# Designing a minibinder against an Asgard group ester cyclase

Target, an ester cyclase from the Asgard group (possibly one domain of it): MTLKAGDELKQRNEEIGRRWFLEMWSKPDLALADDLIDKDYNPSWVSIDAVGPDQIKHEIEYFRSVFPDLKYEIVDLIGSEEKVWIRYKGKATHRGNAWGFEPTLKEFEYEGATILYISPEGKVVDRWGAFCFYDMFTELGLVPPFWELSKHFGKGGEN

Starting binder: SDESFSELASKLQDAMKNIKNPKEVLRLLEKLTEKYEEIIDSDSDSDSEATQDASRQLLALAFEFFGNPNLGGDFPLAAAFVKALRLLAFK

Modelled complex:
């Protein structure tokens, strides 16, 4: 017998990460949030007025109201006894106007990274992520590249 | 009475330091955007010192916002910032 308890937790947490992106977000399967997410889940950066599984359900509904065909792929994934790191790629088409922009109808891709922190009971209790929303808006043609913004005010007489 | 662009920018910067109240951040950003629009609309050449100063402050706020993953991870706030930056970029 070679499987250790730590290896079982790692495998469980990696499976949670796969289901988070490939099922809950991508199918989508909002009911899965009730299975994966702790009732007190409330990451500090999120303005959505909900806690626990409902926070994620509302977040997914908001994203999909703008990107109804959103799908995620996992580029890399590694778990430990208490968390899973996920590097992902998202693919979508800008079809909704919930952000207050006319839909561009552009297909685009974006990449990011997420850590899901997971309790001993196998529930996601916190999330951290690195994602550049500005680059997404640039890809959609809604703003110029961030480093080019200064060109619009720097030299007297030019716009 | 109307707050100046710089007063609104300072309040927004303070609110962004600890995003405990994202609705207040959004409210301040919307007011700042309206004031910015007033400034650029009153500037026939779009290169006045007032426009340049306001643009620099807006850009500094955007660097602070988008450079912080915890702060910039909120879609409604990110979209509202992009609306303001479009005034800077495409006016």
């Amino acid at each position: 017998m070679t499987l250790k308890a730590g290896d079982e937790l790692k495998q469980r947490n990696e499976e949670i990460g796969r289901r988070w992106f490939l099922e809950m977000w991508s199918k989508p399967d909002l009911a899965l949030a009730d299975d994966l997410i702790d009732k007190d889940y409330n990451p500090s950066w999120v303005s959505i007025d909900a806690v626990g599984p409902d926070q994620i359900k509302h977040e997914i509904e908001y994203f999909r109201s703008v990107f109804p065909d959103l799908k995620y792929e996992i580029v890399d994934l590694i778990g430990s006894e208490e968390k899973v790191w996920i590097r992902y790629k998202g693919k979508a088409t800008h079809r909704g106007n919930a952000w207050g922009f006319e839909p561009t109808l552009k297909e685009f891709e974006y990449e990011g990274a997420t850590i899901l922190y997971i309790s001993p009971e196998g529930k996601v209790v916190d999330r951290w992520g690195a994602f550049c929303f500005y680059d997404m808006f640039t890809e959609l043609g809604l703003v110029p590249p961030f480093w080019e913004l200064s060109k619009h005010f720097g030299k007297g007489g030019e716009n | 009475s109307d707050e100046s662009f710089s007063e609104l920018a300072s309040k927004l910067q303070d609110a962004m330091k600890n995003i405990k109240n994202p609705k207040e951040v959004l409210r301040l950003l919307e007011k700042l955007t309206e004031k910015y629009e007033e400034i650029i609309d009153s500037d026939s050449d779009s290169d006045s010192e007032a426009t340049q100063d306001a643009s620099r402050q807006l850009l500094a706020l955007a660097f602070e916002f988008f450079g912080n993953p915890n702060l910039g991870g909120d879609f409604p706030l990110a979209a509202a910032f992009v609306k303001a930056l479009r005034l800077l970029a495409f006016k």

All structures and outcomes here are a model's predictions, not laboratory measurements.

## Round 1: L59F+R86E

L59F+R86E sent computed binding sharply down. Binder L59 had rested on target L149, while R86 lay against target F101 and L142 and hydrogen-bonded to the L142 backbone. The variant had no reliable pose, and the effects of the larger side chain and the charge reversal could not be separated.

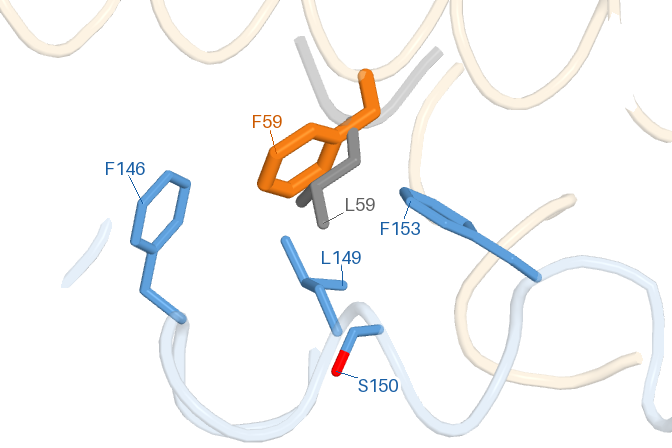
L59F near target F146, L149, S150 and F153, with the old side chain gray, the new one orange and target residues blue. The close-ups each come from a single predicted structure, whose polar contacts are dashed; the description keeps to bonds found in a majority of the models.

## Round 2: N70Q

N70Q left computed binding about level. In helix 4, both amides only grazed target W45 and W128. Binder K23 gained a salt bridge to target D49, but the starting binder remained the working design.

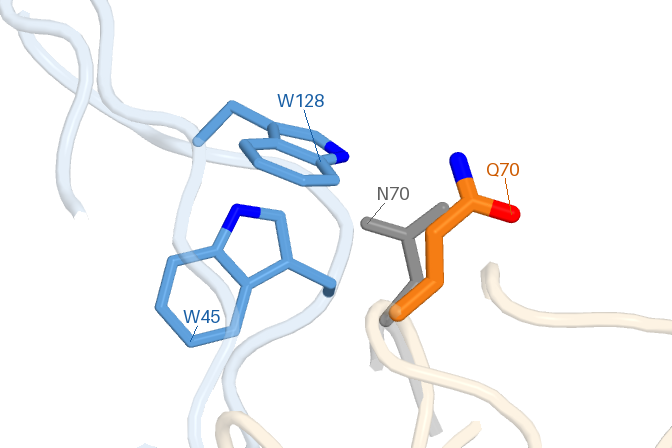
N70Q beside target W45 and W128.

## Round 3: A78W

A78W underperformed in silico. The helix 5 alanine had sat against target F133, and tryptophan reached Y134 as well. The added contact did not pay, perhaps because the indole crowded a close approach between the proteins.

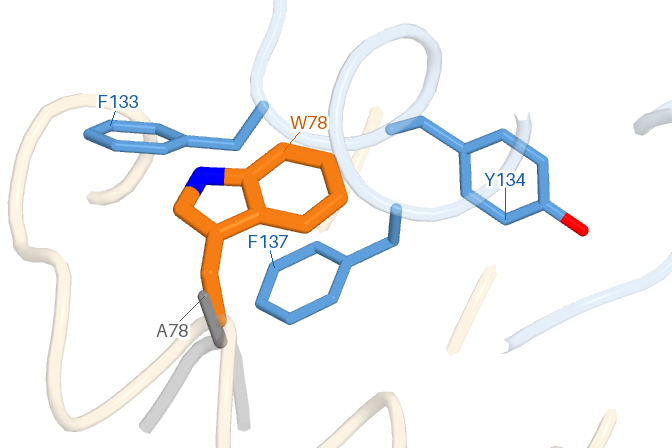
A78W with target F133, Y134 and F137.

## Round 4: R86K

R86K was predicted to destabilize the complex. Lysine kept the charge, the contact with target F101 and the hydrogen bond to L142, but stopped packing against L142. Binder A89 also lost its hold on target H152. Arginine's broad, flat tip probably suited this surface better.

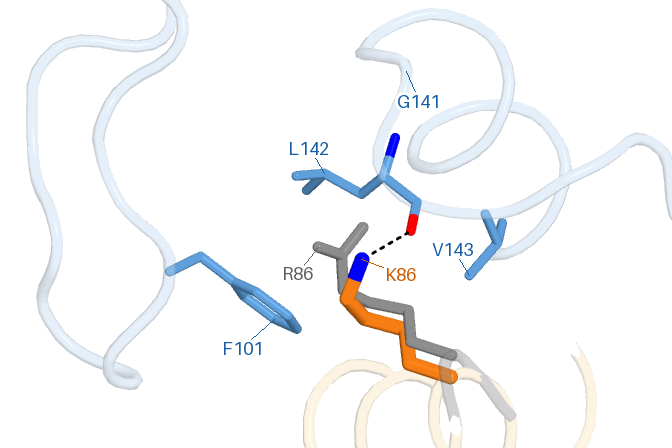
R86K near target F101, L142 and V143.

## Round 5: V82P

With V82P, computed binding dropped steeply. Binder V82 had nestled among target F101, F137 and V143, and the variant could not be placed with confidence. Proline lacks the backbone NH that a helix needs, so it likely distorted helix 5.

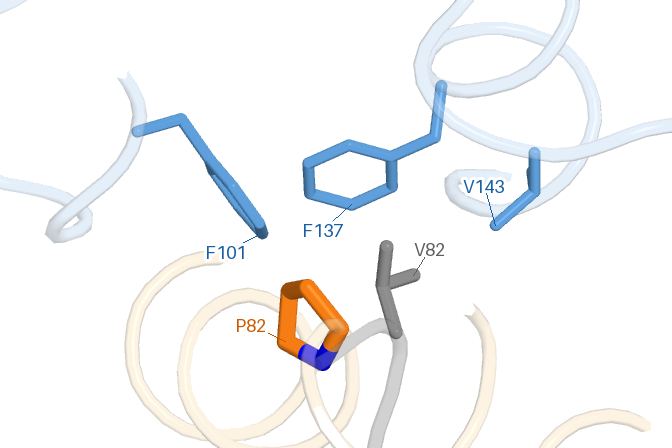
V82P, laid onto the earlier design's pose, with target F101, F137 and V143.

## Round 6: F75L

F75L outperformed the starting binder in silico. Phenylalanine, early in helix 5, had contacted target Y62, F63, F67, W99, F133 and M136. Leucine gave up F67 and M136, kept the rest and added F137. Binder G72 also gained a backbone-to-backbone hydrogen bond with target F133, and binder F66 met target C132.

A smaller, more flexible hydrophobe may have let the binder settle better into this aromatic pocket. This variant became the working design.

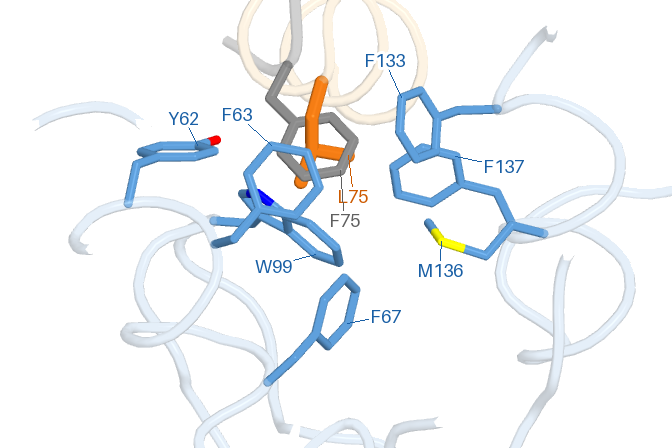
F75L among target Y62, F63, F67, W99, F133, M136 and F137.

## Round 7: A79W+L88I

Computed binding went down with A79W+L88I. Binder A79 had touched target W99 and F137, and tryptophan extended to H94, A98, F101 and L142 too. Isoleucine at 88 lost leucine's contact with target F153, and the G72 hydrogen bond disappeared. Either swap could have been responsible, so F75L continued alone.

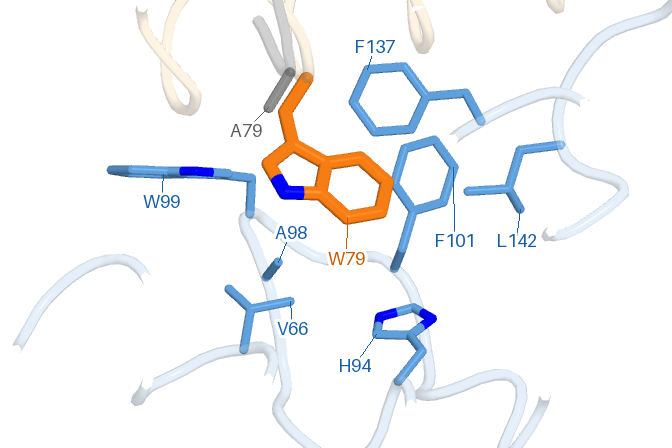
A79W with target H94, A98, W99, F101, F137 and L142.

## Round 8: N70Q

On the F75L background, N70Q was predicted to stabilize the complex. Binder N70 had packed against target W45 and hydrogen-bonded to it through the binder backbone, whereas glutamine kept only the packing. The contacts did not explain the gain, though the contrast with round 2 suggested that context mattered. N70Q joined the working design.

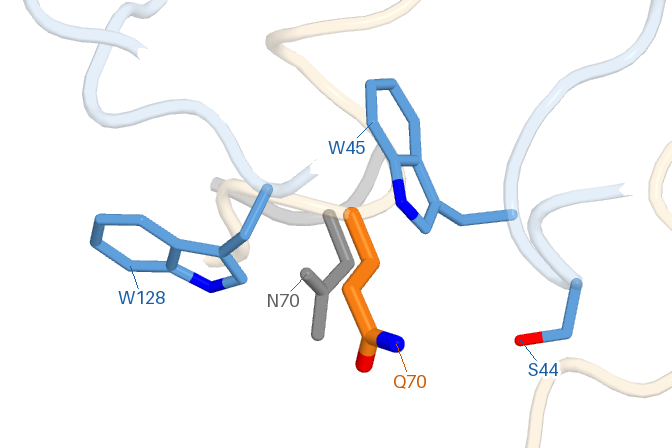
N70Q near target S44, W45 and W128.

## Round 9: D74Y

D74Y underperformed the working design in silico. From the loop before helix 5, aspartate had hydrogen-bonded to both the side chain and backbone of target S47. Tyrosine traded those bonds for packing on V46, and binder P22 lost S47 too. A compact hydrogen-bond acceptor seemed the better match for this target loop.

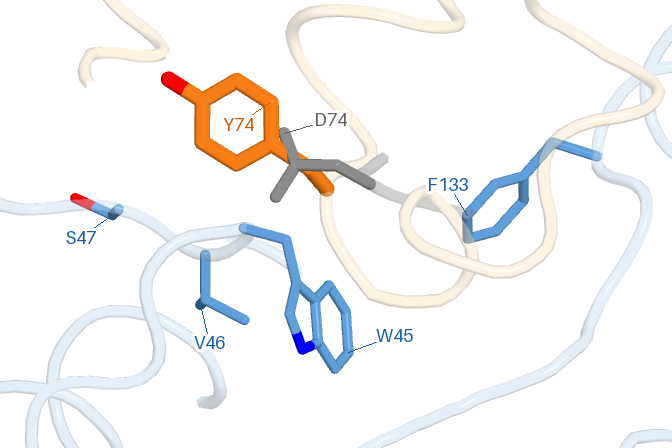
D74Y beside target W45, V46, S47 and F133.

## Round 10: A89R

A89R made little difference to computed binding. Near the end of helix 5, alanine had touched target P144 and H152, while arginine merely brushed F153. This edge position appeared tolerant, and the swap was not kept.

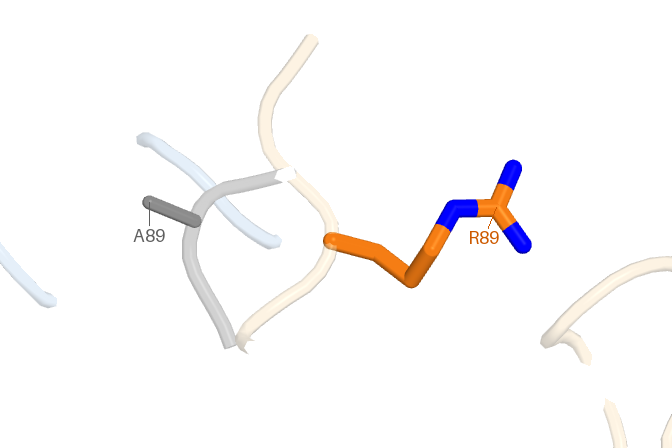
A89R, with the old binder laid onto the new pose and no target residue close enough to draw.

## Round 11: L59Y+F63S

Computed binding went up with L59Y+F63S, both in helix 3. Binder L59 had contacted target L149, S150 and F153, and tyrosine exchanged S150 for F146. Serine at binder 63 still touched F146, as phenylalanine had. Binder Q52 also gained packing on target F153 and a hydrogen bond to the G154 backbone.

Shrinking one side chain may have made room for the ring one turn away, but neither swap was tested alone. Both entered the working design.

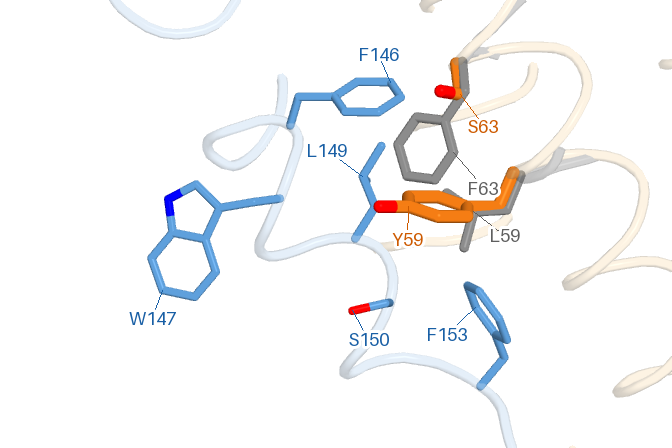
L59Y+F63S with target F146, W147, L149, S150 and F153.

## Round 12: L75F

The reversion L75F was predicted to destabilize the complex. Phenylalanine regained target F67 and M136 but lost Y62, and binder L77 and A79 came away from target S47 and W99, respectively. As in round 6, leucine seemed to let its neighbours seat better.

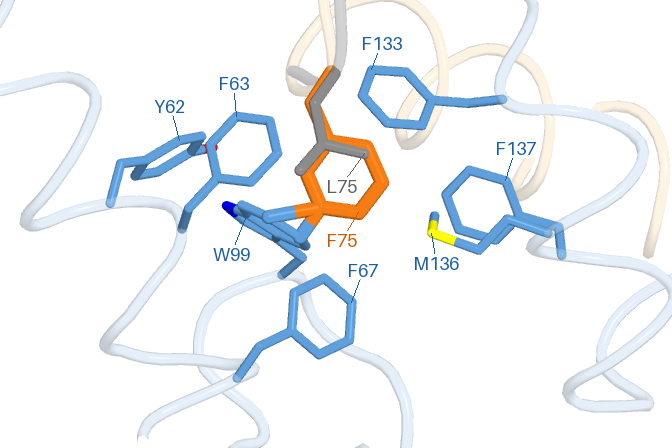
L75F among target Y62, F63, F67, W99, F133, M136 and F137.

## Round 13: A79L

A79L lowered computed binding. Leucine kept alanine's contacts with target W99 and F137 and added Y62, but binder L75 lost target F137 and binder F66 lost target C132. The extra bulk plausibly displaced the helix, which would also fit round 7.

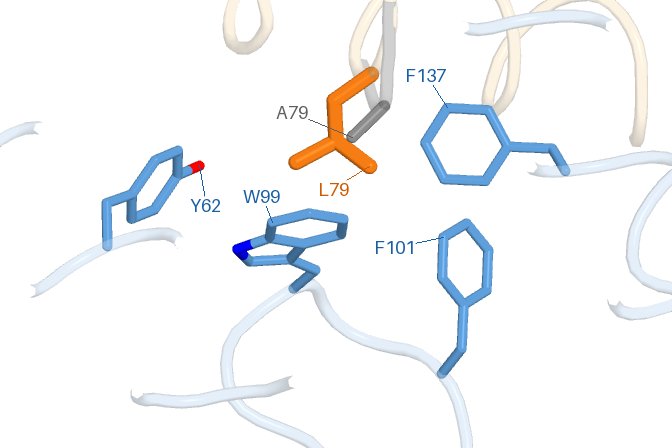
A79L near target Y62, W99, F101 and F137.

## Round 14: A78I

A78I underperformed by a wide margin in silico. Alanine had only skimmed target F133 and F137, and isoleucine pressed against both. Meanwhile, the G72 hydrogen bond vanished, binder F66 left target C132 and binder Q70 left target W45. Together with round 3, this suggested that the apparent gap beside alanine had little usable room.

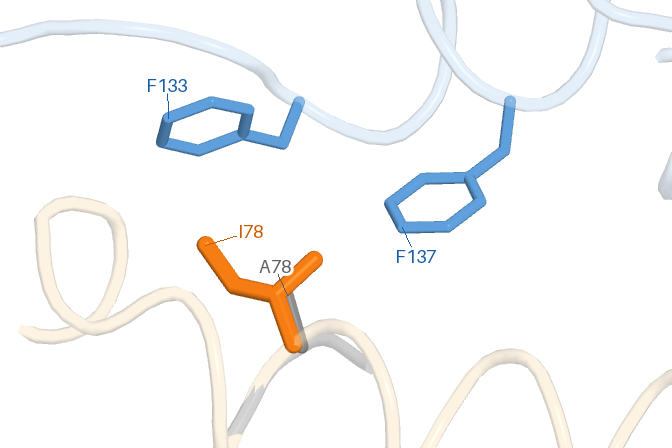
A78I beside target F133 and F137.

## Round 15: L75Y+A78L

L75Y+A78L was predicted to destabilize the complex severely. Tyrosine at binder 75 reached target E59 but lost F137, while leucine at 78 pressed on target F133 and F137. The G72 hydrogen bond was lost again. A hydroxyl in the hydrophobic pocket, crowding at 78, or both could have been the cause.

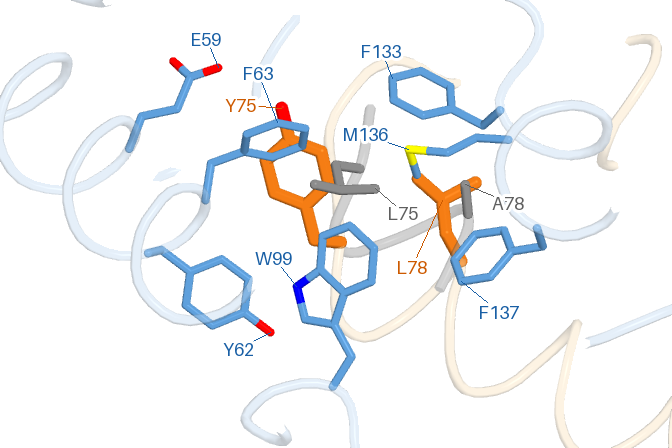
L75Y+A78L with target E59, Y62, F63, W99, F133 and F137.

## Round 16: I19R

Computed binding was essentially unchanged by I19R. From a binder loop, both isoleucine and arginine leaned on target W45, arginine perhaps using its aliphatic stem. The working design kept isoleucine.

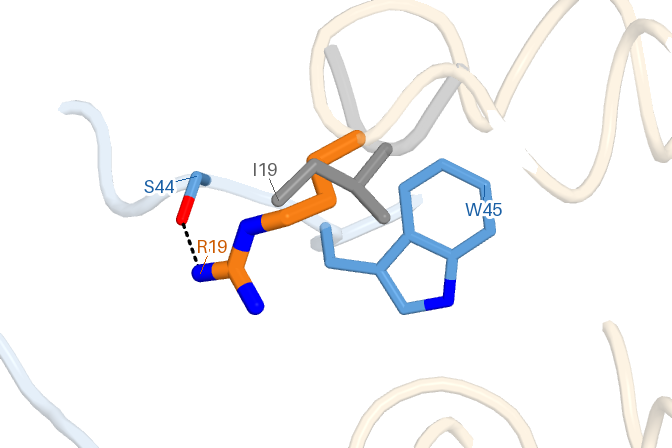
I19R near target S44 and W45.

## Round 17: L85R

L85R drove computed binding far down. In helix 5, leucine had packed against target L149. Arginine kept that contact and added P144, but binder Q52 and R56 lost target F153, and the hydrogen bond from Q52 to target G154 broke. A long, charged side chain probably disrupted this hydrophobic patch.

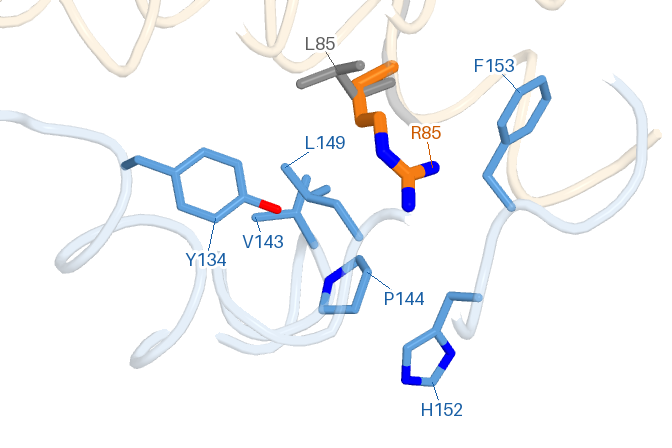
L85R with target Y134, V143, P144, L149, H152 and F153.

## The final design

The best design came from round 11 and carried L59Y+F63S+N70Q+F75L. It far outperformed the starting binder in silico, with a confidently predicted interface.

Final binder: SDESFSELASKLQDAMKNIKNPKEVLRLLEKLTEKYEEIIDSDSDSDSEATQDASRQLYALASEFFGNPQLGGDLPLAAAFVKALRLLAFK

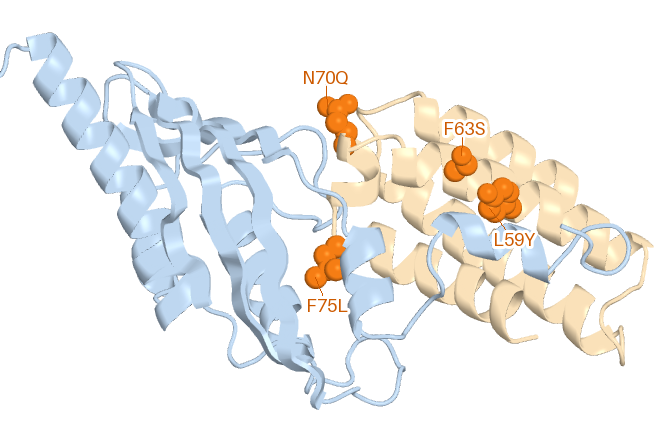
The final complex, with the target pale blue, the binder pale orange and side chains that differ from the start as orange spheres.

## What this target wants

The predictions favored a closely fitted helix 5 on the target's aromatic surface. At binder 75, leucine was preferred to phenylalanine in the pocket of target Y62, F63, W99, F133 and F137. Alanine was preferred at 78 and 79, where every variant with a larger residue fared worse despite added contacts. Farther along, the predictions favored keeping V82 against target F101, F137 and V143, L85 against target L149, and R86 against target F101 and L142.

Around that core, the favored features were binder D74 hydrogen-bonding to target S47, binder G72 pairing with the F133 backbone, and, once L75 was present, Q70 beside target W45. In helix 3, Y59 and S63 were favored as a pair, facing the target's F146, L149 and F153 patch. Binder 19 and 89 tolerated arginine without predicted benefit.

The predictions argued against bulk at 78 or 79, proline at 82, arginine at 85, lysine at 86 and tyrosine at 74. Filling space beside the target's aromatic residues was generally less useful than preserving the fit of the surrounding interface.